Biochemist: How does an antibody grip a stretch of beta sheet where glycines offer little side chain to hold and carboxylates are costly to take out of water? That is the problem posed by this DUF1579 domain-containing protein from Methylobacterium.

The target sequence is: MSSIRERLQGRWRITETGTWDSDDLDLVEPAFIAFEPNGAGEFRFVAVVAGLDCAYSQTDVGFRFQGSDEGDEVFGEGWAEADGADTIHGEIAFWNGDETTFKARRWPRS

The starting Fv is: VH: QITLKESGPTLVKPTQTLTLTCSFSGFSLSTHGARVGWIRQPPGKALEWLALIKGFGLQSHTTSLKTRLTISKDTSKNQVVLTMTNMDPVDTATYYCARRVVIVSNDYYYFDIWGQGTTVTVSS VL: ELVLTQPPSVSAAPGQKVTISCSGSSSNIGDYGVSWYQQLPGTAPKLLIYDNNKRPSGIPDRFSGSKSGTSATLGITGLQTGDEADYYCGTSVDGRSIWVFGGGTELTVL

Co-folded model of the target and the binder:
């Protein structure tokens, strides 16, 4: 069995959030979250672009993030865990107290 | 089986700082989705939510007590700590910690597991 | 004040039905799920209803919940003397990082 790190790494297409409808998610580009082997990552949804600093537990990946929303600084934390063979779910929490759940499906780069 | 247990002093004097610890058994705070809240209940009165801490230390607090509350997390000890400054007799209450969980599909939150509570009396 | 409104007390005879209301606003019950907590005398609160109308394992189906608009209702049928307790509703507020409980309802079974 692959480690949780291996299971969660890669790119994931965000298909739902608690905060935004699917049409709004892809405002600028198809929404996604990606976890890289070196513990870095990124997510993009609506007009938000953020870089991640990831840490893994035995069952999930947690991350701190920093980025931009149309030029305004955003930062916070989040987490994701497997919700099926090719699906994950989690939460993104912003510094200002806003938070959302999300669901994503595996979205290979090639 | 998941359990939570509060610990700390049962008596503090006015103006002192209260420190309470919530210890977890049966799940790990190193899991980043774990959310922990503190709730109090003065004798004969309603539940009052106080604060919540998230996986990397982001926290929120009830507005009326925001300047008096700090919550911290020690993942290695599997513990969460509430600190409340400038205690007053009106702060006499039973203090509970509880786990907050989410149903991701509905984006709804609730407190599924509660500690037994610890009673704190603030008296000179 | 971030308090949901509940009646202070309700009462009924064994075997009867009661309902306990929980009134809020669009910024809490209107936008978020409601949960209910039972507090038996001298004990900690216990989750009774979550996600508006769902029961955790071990809670009998004579406990029910519903939500309409900015109000929620806990229903209890077949009242037993062991149901004497305080009942609290709770929900999220603006951005989900803030929580609020109702003022509580004392149920007496006469």
């Amino acid at each position: 069995m692959s480690s949780i790190r291996e299971r969660l790494q890669g790119r994931w297409r965000i298909t739902e959030t608690g905060t935004w409808d699917s049409d709004d998610l892809d405002l600028v580009e198809p929404a996604f979250i990606a976890f890289e082997p070196n513990g870095a990552g990124e997510f993009r949804f609506v007009a938000v672009v953020a870089g991640l600093d990831c840490a893994y537990s035995q069952t999930d990946v947690g991350f701190r993030f920093q980025g931009s929303d149309e030029g305004d600084e955003v930062f916070g934390e989040g987490w994701a865990e497997a919700d099926g063979a090719d699906t994950i779910h989690g939460e993104i929490a912003f510094w200002n107290g806003d938070e959302t759940t999300f669901k994503a499906r595996r979205w290979p780069r090639s | 089986q998941i359990t939570l247990k509060e610990s700390g002093p049962t008596l503090v004097k006015p103006t002192q700082t209260l420190t309470l610890t919530c210890s977890f058994s049966g799940f790990s705070l190193s899991t980043h989705g774990a959310r922990v809240g503190w709730i109090r209940q003065p004798p004969g009165k309603a539940l009052e939510w106080l604060a919540l801490i998230k996986g990397f230390g982001l926290q929120s607090h009830t507005t009326s007590l925001k300047t008096r509350l700090t919550i911290s997390k020690d993942t290695s000890k599997n513990q969460v700590v509430l600190t409340m400054t400038n205690m007053d007799p009106v702060d006499t209450a039973t203090y509970y910690c509880a786990r907050r969980v989410v149903i991701v599909s509905n984006d709804y939150y609730y407190f599924d597991i509660w500690g037994q509570g610890t009673t704190v009396t603030v008296s000179s | 004040e971030l308090v949901l409104t509940q009646p202070p007390s309700v009462s009924a005879a064994p075997g009867q039905k009661v309902t306990i209301s929980c009134s809020g606003s669009s910024s809490n019950i209107g936008d978020y799920g409601v949960s209910w907590y039972q507090q038996l005398p001298g004990t900690a609160p216990k989750l009774l209803i979550y996600d508006n109308n769902k029961r955790p394992s071990g809670i009998p189906d004579r406990f029910s919940g519903s939500k309409s608009g900015t109000s929620a209702t806990l229903g209890i049928t077949g009242l037993q003397t062991g149901d004497e307790a305080d009942y609290y509703c709770g929900t999220s507020v603006d951005g989900r990082s803030i929580w609020v409980f109702g003022g509580g309802t004392e149920l007496t079974v006469l």

Structural biologist: The structures are computed, not measured, so every effect on binding is a prediction too. Numbering runs sequentially along each chain. Initially, heavy CDR1 lies near target Asp60, heavy CDR2 hydrogen-bonds through its backbone to target Glu77, heavy CDR3 covers target Glu91 and Thr101, and light CDR3 meets the target backbone at Gly97 and Glu99.

Biochemist: Would heavy F56T with light G95T tighten or loosen the grip?

Structural biologist: Loosen it greatly, by prediction. Heavy Phe56 rests against target Gly62, Phe63, Arg64 and Glu77, while light Gly95 pairs backbones with target Glu99. The mutant has no reliable placement. Beta-branched threonine may suit either site poorly.

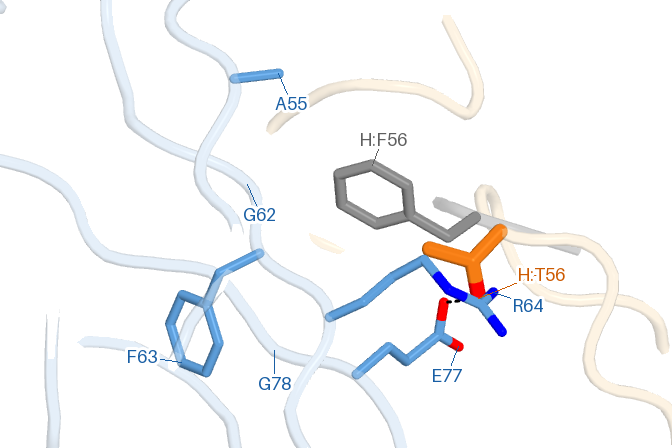
Heavy F56T near target Phe63, Arg64 and Glu77, with the old side chain gray, the new orange and target residues blue. Only one of the repeated predictions is pictured each time, with dashes for its possible hydrogen bonds; only those that persist from model to model count as bonds in the text.

Biochemist: Would heavy K54H with light R96H be a step backward?

Structural biologist: Yes, predicted binding worsens. Heavy Lys54 touches target Ala93 and salt-bridges target Glu99. Histidine there contacts target Glu77 and Glu99, but replaces the bridge with a hydrogen bond. Light His96 settles against target Glu99, which the arginine only grazed. Losing two positive charges beside an acidic surface may be the cost.

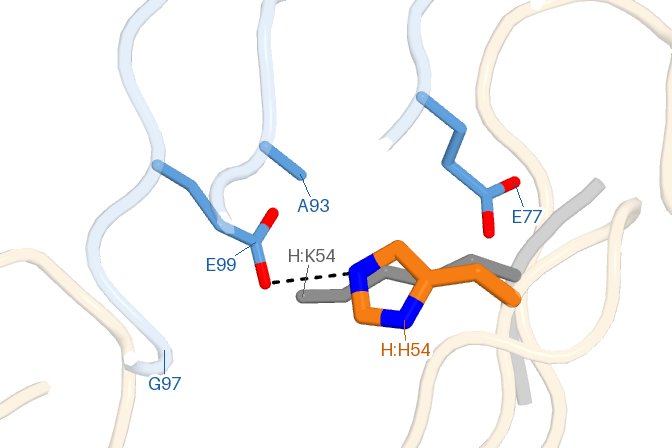
Heavy K54H near target Glu77, Ala93 and Glu99.

Biochemist: Does heavy R35K with heavy Y109I enhance binding?

Structural biologist: No, it sharply reduces predicted binding. Both original residues hold target Glu91, arginine by a salt bridge and tyrosine by a hydrogen bond and packing. No dependable pose emerges, but isoleucine lacks the hydroxyl and lysine has less reach, which could leave that carboxylate poorly satisfied.

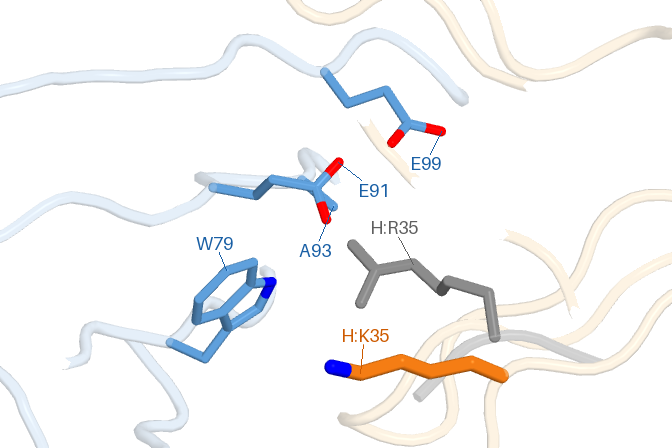
Heavy R35K, overlaid on the earlier pose, near target Trp79 and Glu91.

Biochemist: How would heavy K54G with heavy Y110F alter the grip?

Structural biologist: It is expected to loosen considerably. Glycine removes the side chain that bridges to target Glu99, and heavy Tyr110 has no lasting target contact. With the mutant's position unresolved, I cannot separate lost contact from altered loop support.

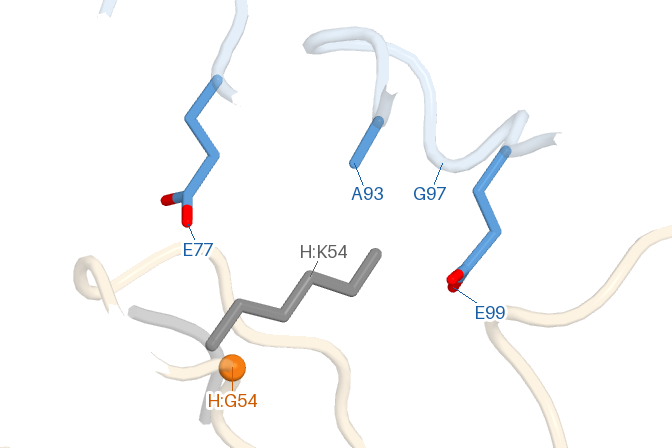
Heavy K54G, overlaid on the earlier pose, near target Ala93 and Glu99.

Biochemist: Would heavy G57A with light R96Y set the binder back?

Structural biologist: Yes, a long way in the model. Heavy Gly57 hydrogen-bonds through its backbone to target Glu77, whereas light Arg96 only brushes target Glu99. The mutant docks uncertainly. Perhaps the heavy loop needs glycine's backbone freedom, though the tyrosine could also contribute.

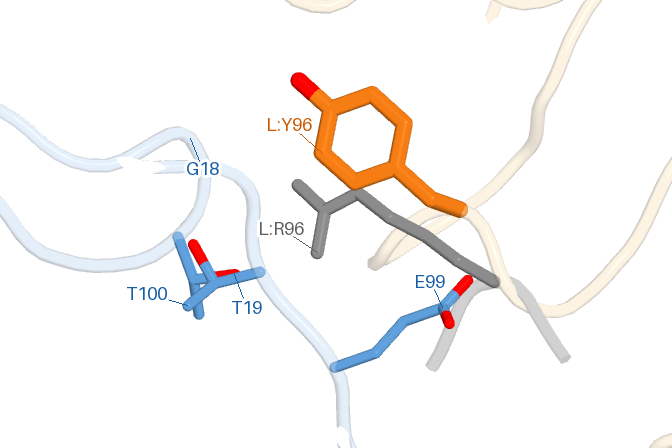
Light R96Y near target Thr19 and Glu99.

Biochemist: Does heavy K54L with heavy G55P enhance binding?

Structural biologist: No, predicted binding is essentially unaltered, so the start remains the incumbent. Heavy Leu54 leans on target Glu77 and gives up the bridge to target Glu99. Heavy Pro55, lacking an amide hydrogen, loses glycine's bond to target Glu77. New packing or a stiffer loop may compensate, so the lysine's bridge appears dispensable here.

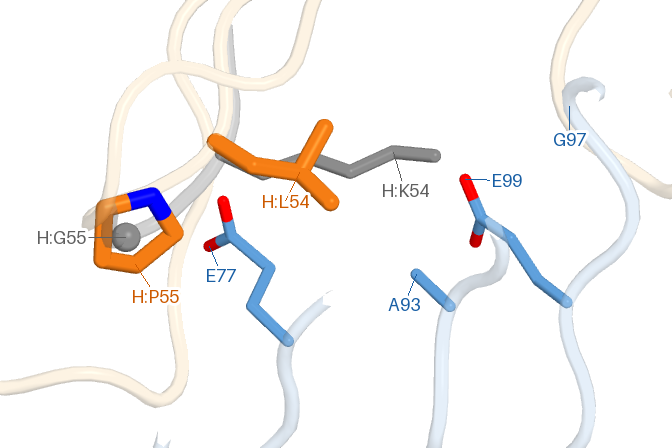
Heavy K54L and G55P near target Glu77 and Glu99.

Biochemist: Would heavy G57P with heavy L58F tighten or loosen the hold?

Structural biologist: Loosen it severely, the prediction says. Both original backbones bond to target Glu77, and heavy Leu58 also nestles against target Gly76, Glu77 and Ala93. There is no trustworthy mutant pose, but proline cannot donate a backbone hydrogen bond, and phenylalanine may crowd the site.

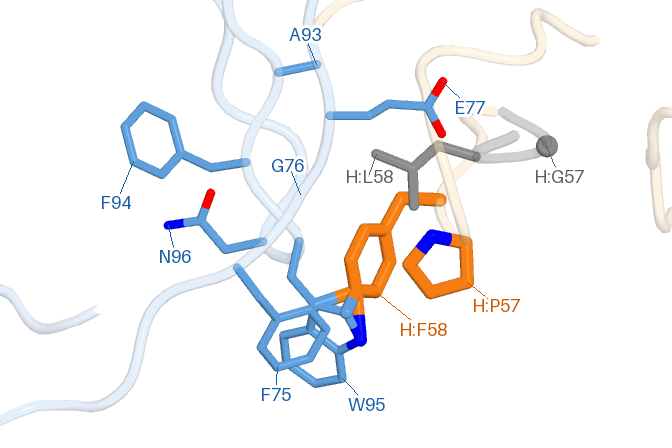
Heavy G57P and L58F near target Glu77, Ala93 and Trp95.

Biochemist: Would heavy S105D with light I98D be a step backward?

Structural biologist: No, a predicted step forward, and this becomes the incumbent. Heavy Ser105 scarcely reaches target Lys103, whereas aspartate forms a salt bridge with it. Light position 98 has no steady contact before or after. The bridge is the likelier explanation, although neither substitution is tested alone.

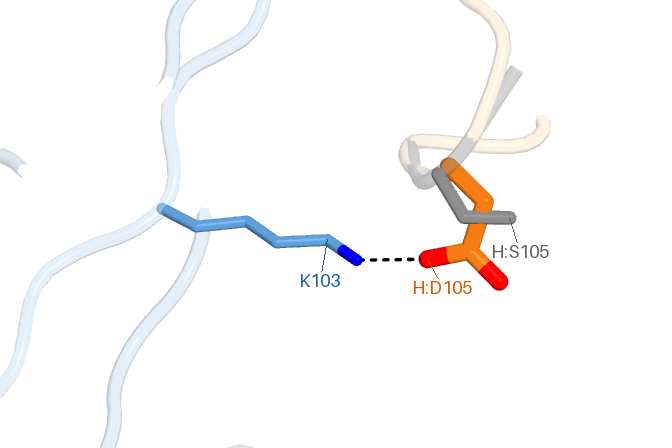
Heavy S105D beside target Lys103.

Biochemist: Does heavy K54N with heavy L58Y improve on that?

Structural biologist: No, computed binding falls steeply. Asparagine cannot reproduce lysine's salt bridge to target Glu99, and tyrosine may be too bulky where heavy Leu58 fits against target Ala93 and Trp95. Without a settled pose, both remain inferences.

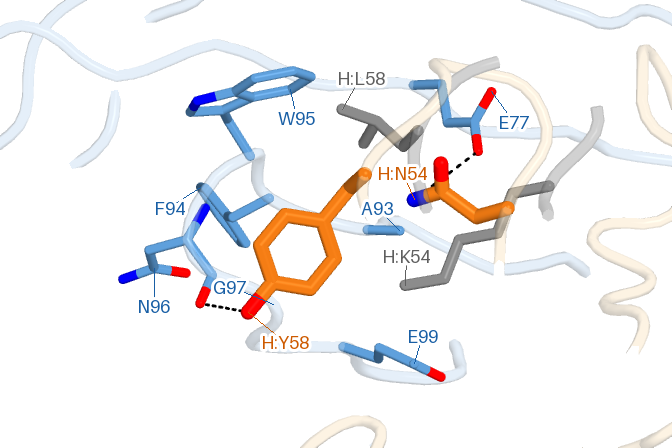
Heavy K54N and L58Y near target Ala93, Trp95 and Glu99.

Biochemist: Would heavy F56Y with heavy L58Y make the grip tighter or looser?

Structural biologist: Much looser, as modelled. Both original residues pack around target Glu77 and bond to it through their backbones. The mutant cannot be placed reliably. Every mutant with an aromatic at heavy 58 fares badly, suggesting limited room, though each carries another substitution.

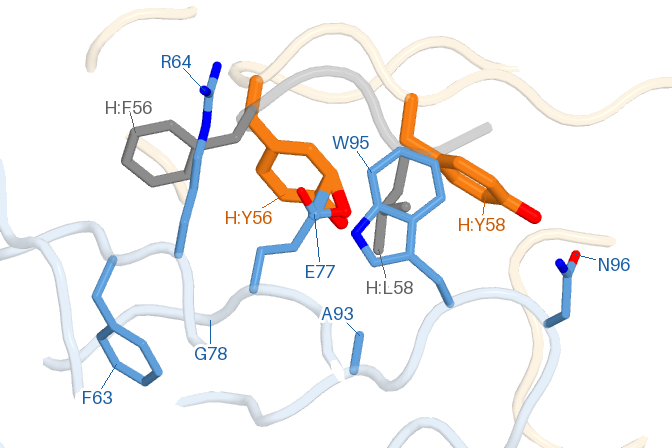
Heavy F56Y and L58Y near target Arg64, Glu77 and Trp95.

Biochemist: Would heavy F56L with light S92R lose ground?

Structural biologist: No, it gains predicted affinity and becomes the incumbent. Heavy Leu56 keeps phenylalanine's packing and its backbone bonds to target Arg64 and Glu77, so the ring seems unnecessary. Light Arg92 bonds to the backbone of target Glu99, where serine made no steady contact. Heavy Arg100 also gains a bridge to target Glu91, while light Arg96 changes partners. Either substitution could be responsible.

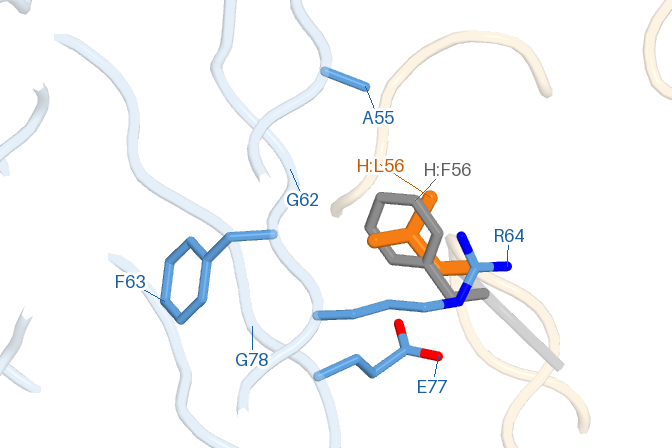
Heavy F56L near target Gly62, Phe63, Arg64 and Glu77.

Biochemist: Does light R96N with light S97P enhance binding?

Structural biologist: No, expected binding is about the same, and the incumbent stays. Light Asn96 still touches target Gly97 but loses arginine's bridge to target Asp98 and bond to target Asn96. Light Pro97 drops serine's bonds to target Gly97 and Glu99. These contacts apparently contribute little overall.

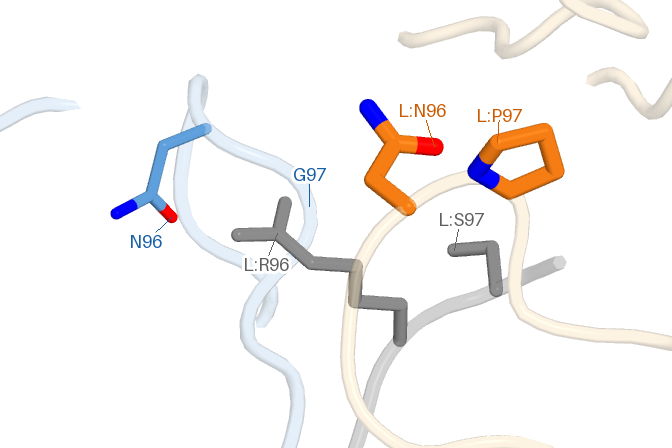
Light R96N and S97P near target Asn96 and Gly97, with the old binder overlaid on the new pose.

Biochemist: Would heavy S30V with heavy K54R tighten or loosen the grip?

Structural biologist: Loosen it markedly, by prediction. Arginine keeps the bridge to target Glu99 and adds packing on target Glu77, while valine loses only a glancing contact with target Ser57. However, heavy His32 loses its packing on target Ala55 and Tyr56 and a bond to target Asp60. Either substitution may disturb heavy CDR1, so conserving charge is no guarantee.

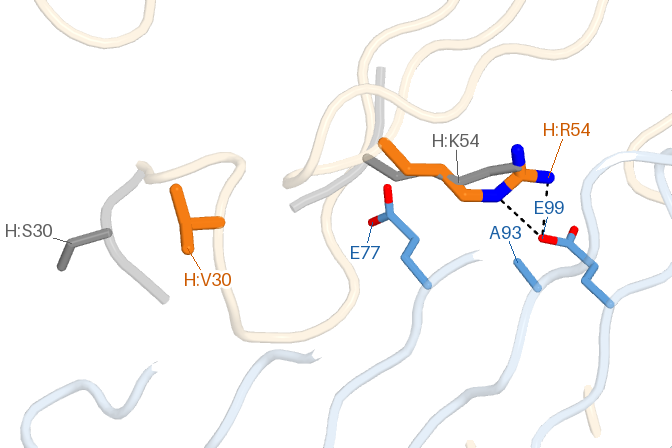
Heavy S30V and K54R, shown with target Glu77, Ala93 and Glu99.

Biochemist: Would heavy L56K with light S97K be a step backward?

Structural biologist: Yes, modelled binding worsens greatly. Heavy Leu56 lies against target Arg64 and its neighbours, and light Ser97 bonds to target Gly97 and Glu99. No convincing pose results. Partly burying a lysine beside that arginine may be unfavourable.

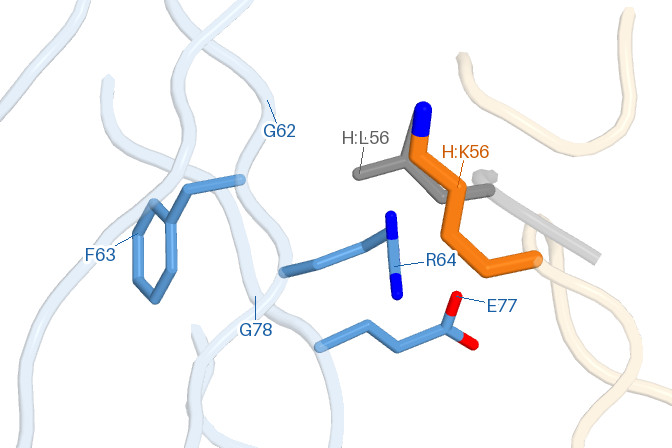
Heavy L56K near target Phe63, Arg64 and Glu77.

Biochemist: Does heavy H32Y with heavy Y109R enhance binding?

Structural biologist: Yes, it enhances predicted binding and becomes the incumbent. Heavy Tyr32 gives up histidine's side-chain hydrogen bonds, but keeps the backbone bond to target Asp60 and extends its packing to target Val61. Heavy Arg109 turns tyrosine's hydrogen bonds with target Glu91 and Glu99 into salt bridges. Broader packing and better charge pairing may both help.

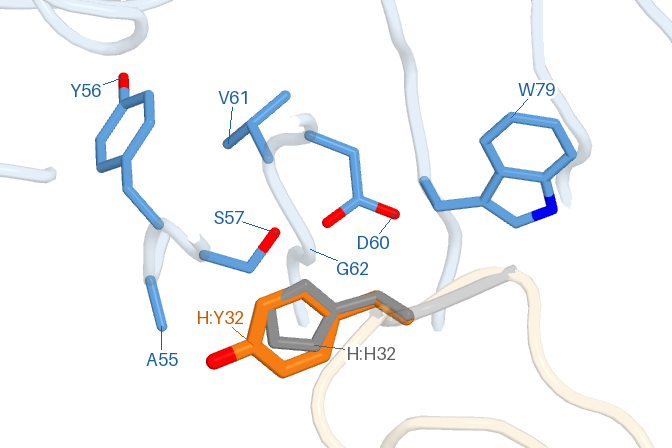
Heavy H32Y near target Tyr56, Asp60 and Val61.

Biochemist: Would heavy G33L with light S97D tighten or loosen the hold?

Structural biologist: Neither, likely: predicted binding is similar, and the incumbent stays. Heavy Leu33 retains the backbone bond to target Asp60 and adds contact with target Trp79. Light Asp97 loses serine's backbone pairing with target Gly97, and light Gly95 loses its own with target Glu99. Gain and loss may cancel.

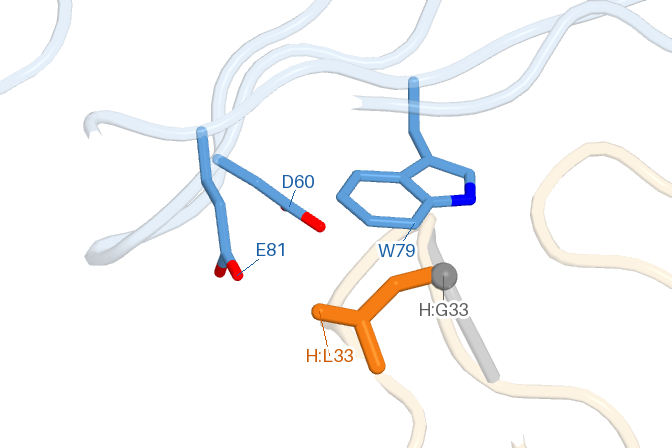
Heavy G33L near target Asp60 and Trp79.

Biochemist: Which design comes out best overall?

Structural biologist: The one carrying heavy H32Y, F56L, S105D and Y109R with light S92R and I98D, which is predicted to bind far better than the start.

Its sequence is: VH: QITLKESGPTLVKPTQTLTLTCSFSGFSLSTYGARVGWIRQPPGKALEWLALIKGLGLQSHTTSLKTRLTISKDTSKNQVVLTMTNMDPVDTATYYCARRVVIVDNDYRYFDIWGQGTTVTVSS VL: ELVLTQPPSVSAAPGQKVTISCSGSSSNIGDYGVSWYQQLPGTAPKLLIYDNNKRPSGIPDRFSGSKSGTSATLGITGLQTGDEADYYCGTRVDGRSDWVFGGGTELTVL

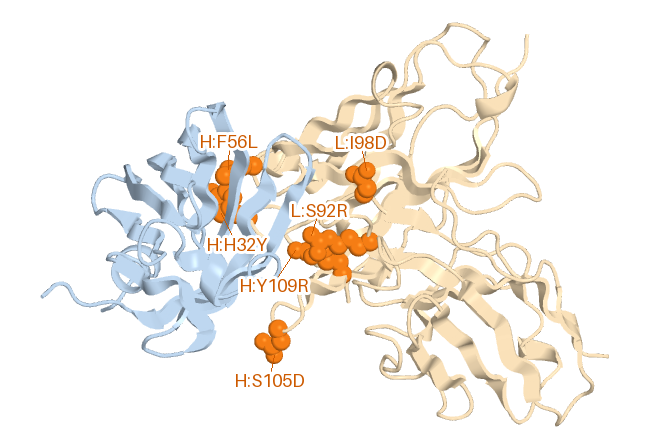
The final complex, with the target pale blue, the binder pale orange and side chains that differ from the start as orange spheres.

Biochemist: So what does this target want from a binder?

Structural biologist: The predictions favour locally matched charges: heavy Arg35, Lys54, Arg100 and Arg109 around target Glu91 and Glu99, and heavy Asp105 opposite target Lys103. They favour tyrosine at heavy 32 near target Asp60, and leucines at heavy 56 and 58 in a glycine-rich loop whose backbone holds target Glu77. Light Arg92 reaches the target backbone, while light 96 and 97 appear more forgiving.

Because the substitutions come in pairs, individual warnings are tentative. Still, the predictions argue against polar or charged residues at heavy 56, aromatics at heavy 58, replacing heavy Gly57, and weakening the partners of target Glu91. Lysine is the safest choice at heavy 54, where only leucine, accompanied by heavy Pro55, holds level.